# Mutating a nanobody against a phage head-tail joining protein

The target is a phage head-tail joining protein from Eubacteriales, or possibly one domain of it.

Target sequence: MRKMNQRIIISKYIGEVQNDNGFDEPTWDDEYYSCWSAFKQVSGKEFISAKANNSENIVTFTVRYCNKTKVLLEVGETKKYKVIYKNNDYDILFCSDYNNLHQWIDIKAEVKV

Starting nanobody, numbered sequentially along the chain: QVQLVESGGGLVQPGGSLRLSCAASGFTFDDFEMIWVRQAPGKGPEWIAYIVDDDPEYRDDSTKGRFTISRDNAKNTLYLQMTSLKPEDTALYYCARSLRTPEDSKYRGPGTQVTVSS

Predicted complex (target, then binder):
Amino acid sequence: MRKMNQRIIISKYIGEVQNDNGFDEPTWDDEYYSCWSAFKQVSGKEFISAKANNSENIVTFTVRYCNKTKVLLEVGETKKYKVIYKNNDYDILFCSDYNNLHQWIDIKAEVKV
Amino acid sequence: QVQLVESGGGLVQPGGSLRLSCAASGFTFDDFEMIWVRQAPGKGPEWIAYIVDDDPEYRDDSTKGRFTISRDNAKNTLYLQMTSLKPEDTALYYCARSLRTPEDSKYRGPGTQVTVSS
């Protein structure tokens, strides 16, 4: 059974605002959803590509399927979200419904440098 | 505007029971993980339990099967049933939604005091 012992924030892109210099900056709703997750570091050889040089930065966050998280499974919506974990931003690579059971969502993510 | 209001605290003797309630408004209650957090005097706040849909999870070994979290989505209400209360359960009990940390106060109620004493 998975140990849901890691606290994460799922943040939602809400738009851009102009800064004092006249440039658009993205804004994020860091209060979109916070939840418990199971954390797993993905092995370095999971991807076929020879670009496995940072593969240990790829992680899986497993979260409960619910109204706030199921949006991550929708085509075109996944890229509007990110994960914040231990004060690091993670870009979401893709999400899947574990065994299509609507119980758990696996979020594959990579820490943003 | 998010509002969470706890009730049901009070003074109780060791071995007693209390049921805490939390009335929620200003958001879609059904959508959110709901949480009980407590803070004993002189200590930092700590997770007790959370619930997503009908699936509770307990985070505090010291309450070992004595506390039960539940929710009634039709009434927008979160509950904590406490039994076999001990003096060390004396704390301010907070209802919250989707907190980042136990210290986070943004989507947390003002709390209800539980005092367990002879």

All structures and binding outcomes described here are computed predictions, and none has been measured.

Variant 1. Arg100, in the binder's CDR3 loop, rests against target Ile9. What does shortening it with R100A do? Prediction: The mutation is helpful, and this variant becomes the running best. Ala100 still meets Ile9, while binder Ser98 loses its packing against target Ser34. A small nonpolar group probably suits the hydrophobic isoleucine better than a long, charged one.

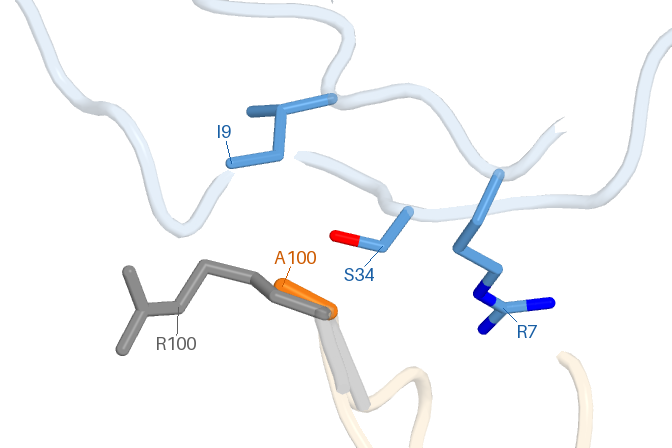
R100A near target Arg7, Ile9 and Ser34, with the old side chain gray, the new one orange and target residues blue. Only one of the repeated predictions is pictured each time, with dashes for its possible hydrogen bonds; the text follows the consensus of the predictions, so the two can differ.

Variant 2. Binder Phe32, in CDR1, lies against target Lys68. How does adding a hydroxyl with F32Y affect the design? Prediction: It is harmless, and the running best stays. Tyr32 adds a hydrogen bond to Lys68 and contact with target Tyr33. The cost of taking the hydroxyl out of water may cancel these gains.

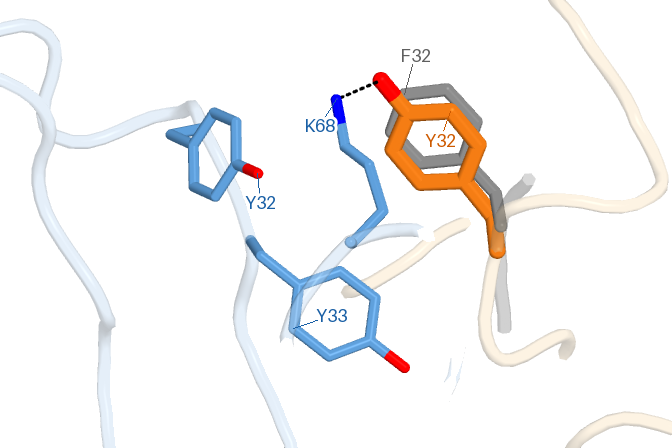
F32Y with target Tyr32, Tyr33 and Lys68.

Variant 3. Binder Asp55, in CDR2, touches target Arg64 and forms a salt bridge with it. What follows from D55F? Prediction: The swap is neutral and is not kept. Phe55 lies against Arg64, so contact between the ring and the arginine may make up for the lost charge pair.

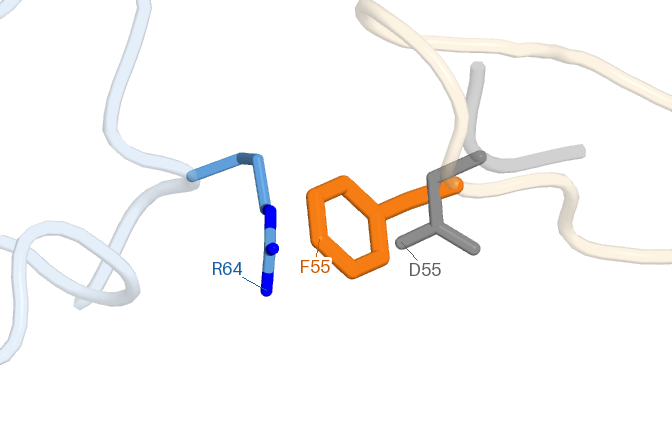
D55F beside target Arg64.

Variant 4. Binder Ala100 contacts target Ile9. What happens when A100E puts an acid there? Prediction: This is very harmful, and Ala100 stays. The variant cannot be placed reliably on the target. A likely cause is the cost of holding a charge against a hydrophobic side chain, which also fits the gain on removing arginine.

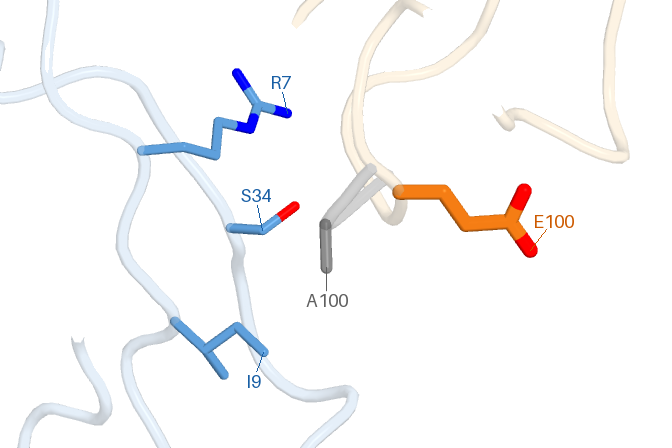
A100E with target Arg7, Ile9 and Ser34.

Variant 5. In CDR3, binder Lys106 lies along target Glu31 and makes a salt bridge to it. How does K106D fare? Prediction: Reversing the charge is strongly harmful, so lysine is retained. No dependable binding arrangement emerges, presumably because an attraction to Glu31 has become a repulsion.

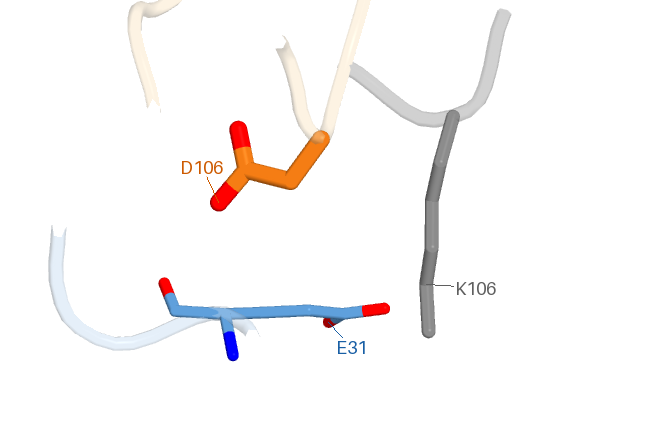
K106D laid onto the earlier design's pose, beside target Glu31.

Variant 6. Binder Arg97, in CDR3, only grazes target Glu31. What is the effect of R97T? Prediction: It is very harmful and is discarded. The binder's placement becomes uncertain, which so slight a contact does not explain. Arg97 may support the loop's shape or supply useful positive charge near Glu31.

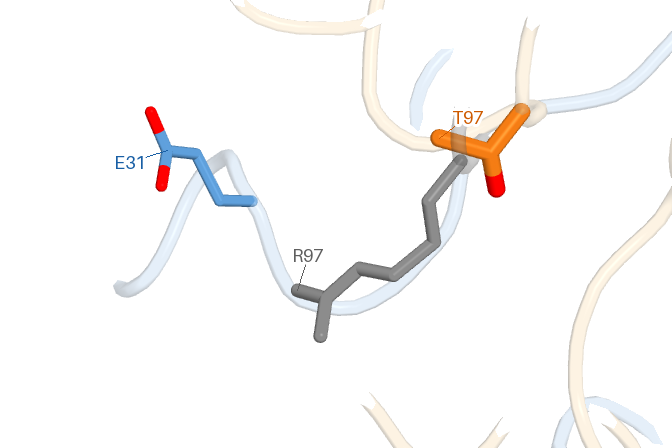
R97T near target Glu31.

Variant 7. Binder Leu99, in CDR3, hydrogen-bonds through its backbone to target Arg7. Does L99V change anything? Prediction: Valine is harmless but is not adopted. The hydrogen bond persists, as is reasonable for a bond that does not use the binder's side chain.

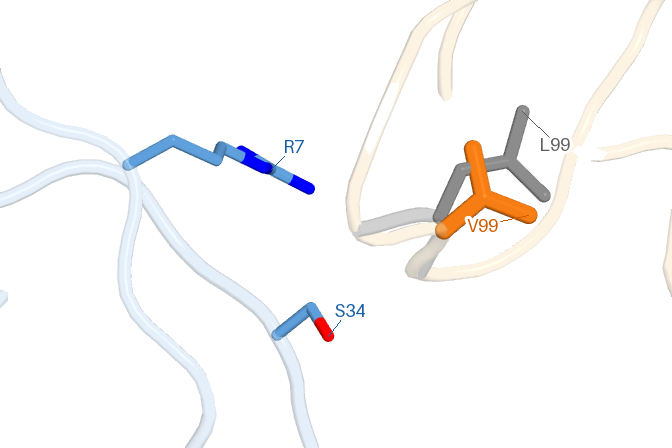
L99V with target Arg7 and Ser34.

Variant 8. Binder Ile35, at the end of CDR1, brushes target Arg7. What comes of I35P? Prediction: The effect is neutral, leaving the running best in place. Pro35 has no lasting contact with the target, which suggests that the light touch on Arg7 is dispensable.

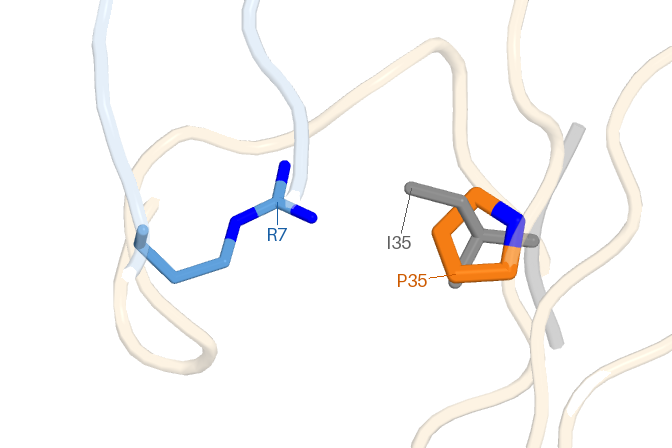
I35P near target Arg7.

Variant 9. Binder Glu33, in CDR1, forms a salt bridge with target Arg7 and leans on target Tyr33. How does the design respond to E33M? Prediction: The mutation is harmful, and Glu33 stays. The modelled complex has no reliable pose. Methionine offers similar reach without the charge, so losing the pairing with Arg7 is the probable cause.

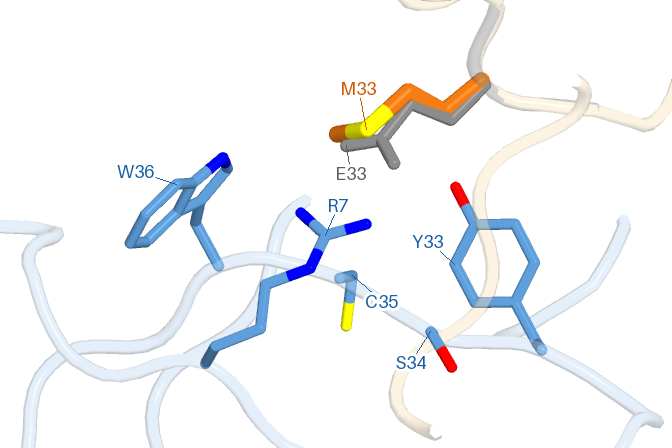
E33M laid onto the earlier design's pose, with target Arg7 and Tyr33 through Trp36.

Variant 10. Binder Phe32 still lies against target Lys68. What does the larger ring of F32W do? Prediction: Tryptophan is helpful and joins R100A in the running best. It keeps the Lys68 contact and reaches target Tyr32 and Tyr33, while binder Ser98 also gains contact with Tyr33. The broad indole probably covers this aromatic patch more fully than phenylalanine or tyrosine can.

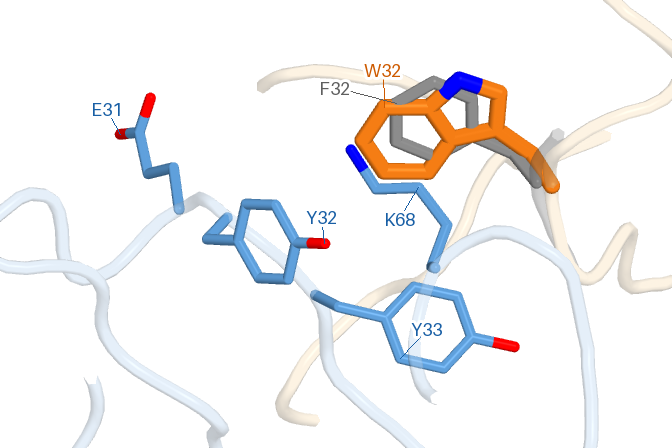
F32W with target Glu31, Tyr32, Tyr33 and Lys68.

Variant 11. Binder Leu99 holds target Arg7 by a backbone hydrogen bond. What if L99F makes its side chain aromatic? Prediction: The result is harmful, and the mutation is dropped. Phe99 keeps the bond and touches target Glu31, but binder Asp31 and Ser98 lose their packing against target Asn67 and Tyr33, respectively. The added bulk may nudge the binder out of its seat.

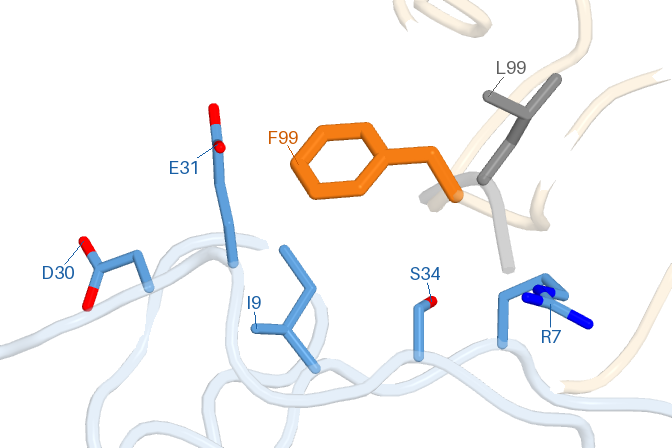
L99F with target Arg7, Ile9, Asp30, Glu31 and Ser34.

Variant 12. L99A cuts the same binder leucine, with its backbone bond to target Arg7, down to a methyl group. How does that fare? Prediction: It is helpful, and Ala99 enters the running best. The contacts are unchanged and do not explain the gain. With valine neutral and phenylalanine harmful, the loop may settle better only when most of the bulk is gone.

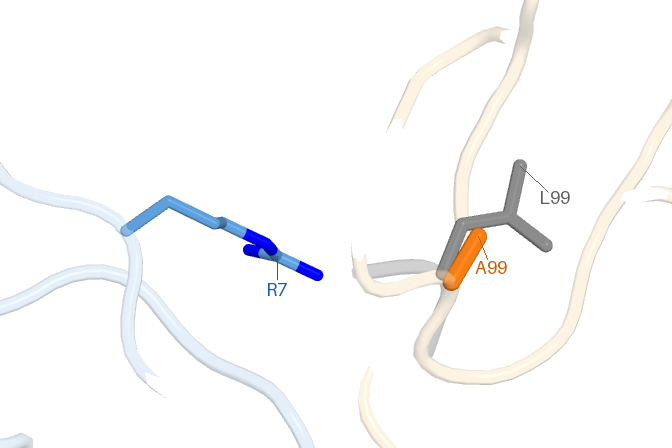
L99A beside target Arg7.

Variant 13. Binder Tyr107, in CDR3, presses against target Glu31 and hydrogen-bonds to it. What does Y107N do? Prediction: This mutation is severely harmful and is left behind. No trustworthy pose results. Asparagine can form hydrogen bonds, but it is probably too short to replace tyrosine's reach and packing surface.

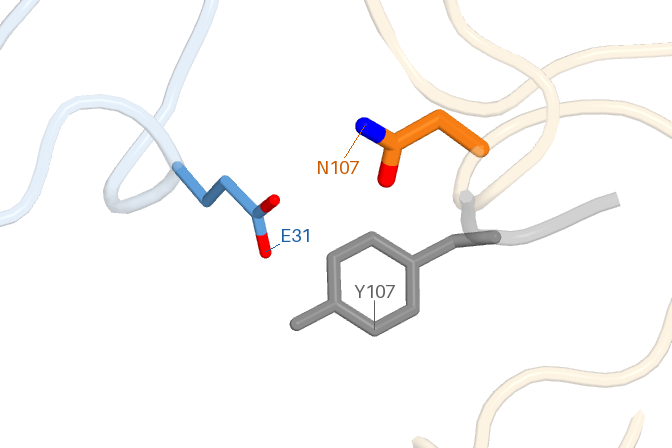
Y107N beside target Glu31.

Variant 14. Binder Asp31, in CDR1, hydrogen-bonds to target Asn67 and touches both it and target Lys68. What follows from D31H? Prediction: Histidine is harmless, and the running best is unchanged. It preserves both interactions with Asn67 but loses Lys68, suggesting that a polar partner for Asn67 is enough without a negative charge.

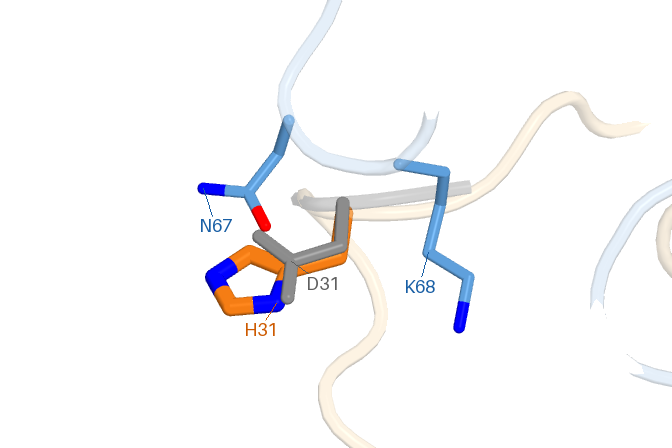
D31H with target Asn67 and Lys68.

Variant 15. Binder Glu33 pairs with target Arg7 and contacts target Tyr33. What is the effect of E33W? Prediction: It is highly harmful, so glutamate remains. The binder has no well-defined position on the target. Like methionine, tryptophan removes the salt bridge, and its bulk may also crowd the site.

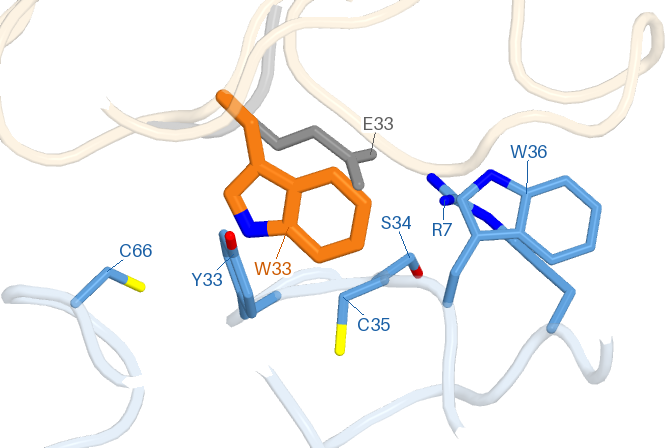
E33W laid onto the earlier design's pose, with target Arg7, Tyr33 through Trp36, and Cys66.

Variant 16. Binder Arg59, in CDR2, hydrogen-bonds to the backbone of target Met4 and rests on target Trp36. How does R59K compare? Prediction: The exchange is harmless and is not carried forward. Lys59 makes both contacts, and binder Glu33 additionally touches target Cys35. Either long, positive side chain seems able to fill this role.

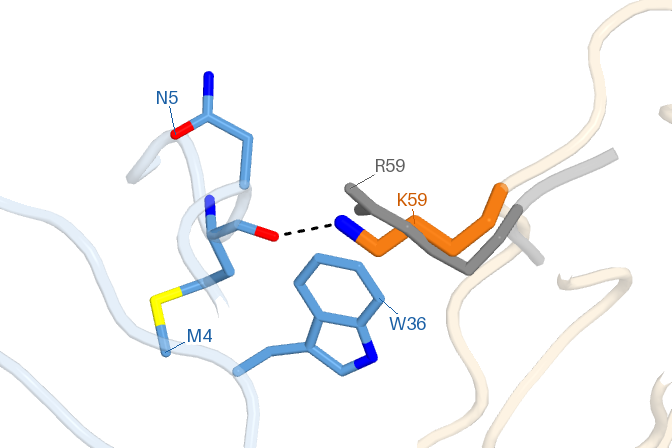
R59K with target Met4, Asn5 and Trp36.

Variant 17. Binder Lys106 has both packing and a salt bridge with target Glu31. What happens with K106Y? Prediction: Tyrosine is very harmful, and Lys106 stays. Tyr106 makes no persistent target contact. Since an uncharged residue and an acidic one both do badly here, the positive charge is probably what matters.

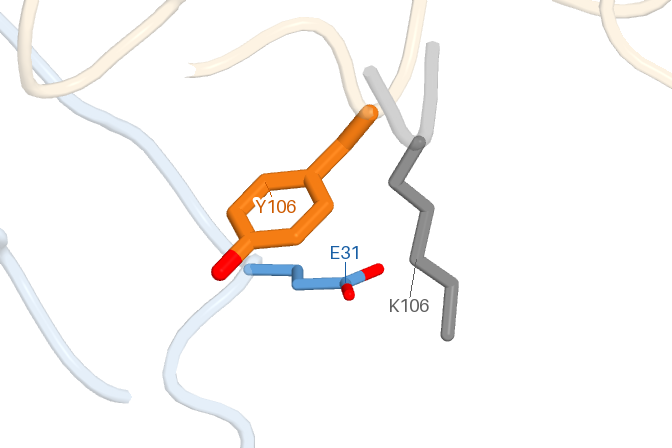
K106Y near target Glu31.

Variant 18. Binder Ile35 makes only glancing contact with target Arg7. What does a small polar residue do there in I35S? Prediction: The mutation is helpful and is added to the running best. Ser35 has no stable target contact, but binder Arg59 gains contact with target Asn5, while binder Ser98 loses it with target Tyr33. Proline also gives up Arg7 without benefit, so serine may act indirectly, through the way neighboring loops sit.

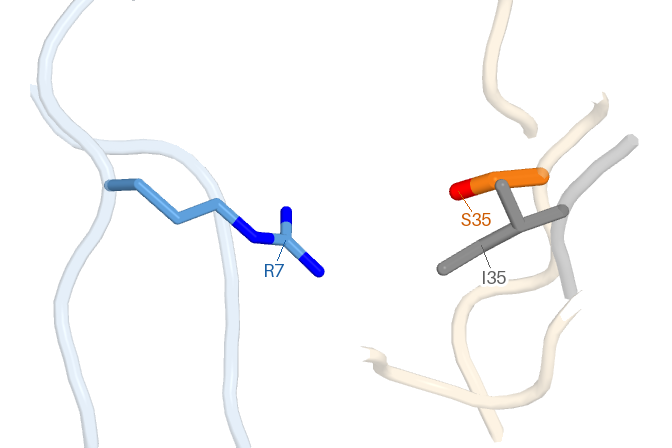
I35S near target Arg7.

Variant 19. With Ser35 in place, binder Tyr107 still touches and hydrogen-bonds to target Glu31. How does Y107N fare in this setting? Prediction: It is again very harmful and is not kept. Asn107 scarcely reaches Glu31. Binder Glu33 loses its salt bridge to target Arg7 and its packing against target Tyr33. Instead, it bonds through its own backbone to Tyr33, touches target Cys35 and bonds to the backbone of target Trp36. Binder Val52 also parts from target Cys66. These shifts suggest that Tyr107 helps align the wider interface.

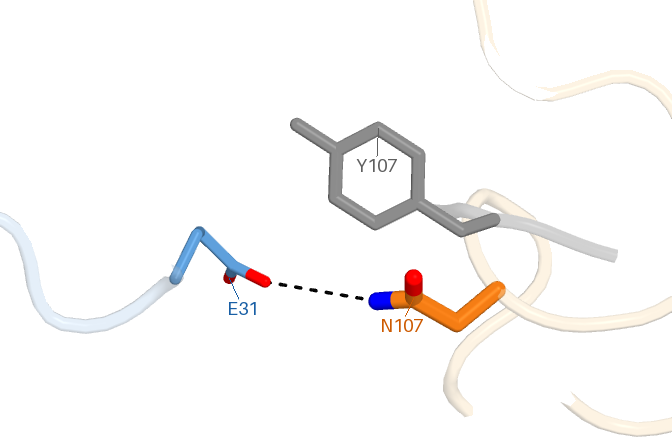
Y107N with target Glu31.

The best design overall is variant 18, carrying F32W/I35S/L99A/R100A. Together these mutations are predicted to be very helpful relative to the starting nanobody, and the interface is modelled with confidence.

Final sequence: QVQLVESGGGLVQPGGSLRLSCAASGFTFDDWEMSWVRQAPGKGPEWIAYIVDDDPEYRDDSTKGRFTISRDNAKNTLYLQMTSLKPEDTALYYCARSAATPEDSKYRGPGTQVTVSS

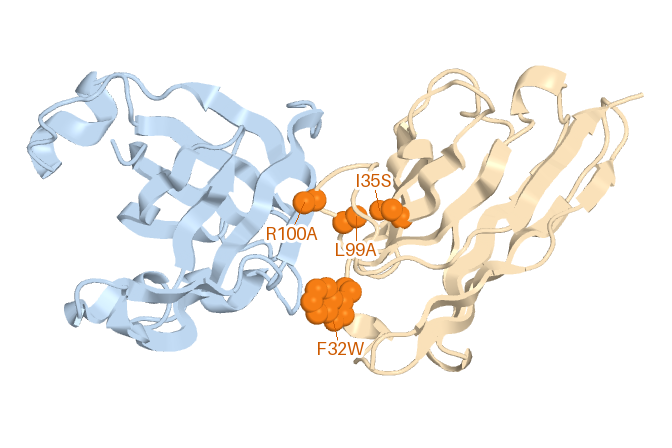
The final complex, with the target pale blue, the binder pale orange and the side chains changed by F32W/I35S/L99A/R100A as orange spheres.

The predictions favor a binder anchored on two target charges. Target Glu31 calls for a positive side chain at binder position 106 and tyrosine's long, hydrogen-bonding ring at 107, with Arg97 kept nearby. Target Arg7 calls for an acid at binder position 33. Around these anchors, the favored binder has tryptophan at 32 to cover target Tyr32, Tyr33 and Lys68, alanine at 100 against target Ile9, alanine at 99, where the backbone makes the bond, and serine at 35.

There is some predicted freedom at binder positions 31, 55 and 59, which accept histidine, phenylalanine and lysine, respectively. Binder Trp47 and Tyr50 contact target Trp36, and binder Val52 contacts target Arg64 and Cys66, but their importance is untested. The predictions argue against removing the binder's charges at 33, 97 or 106, shortening Tyr107, placing a charge at 100 or adding a bulky ring at 99.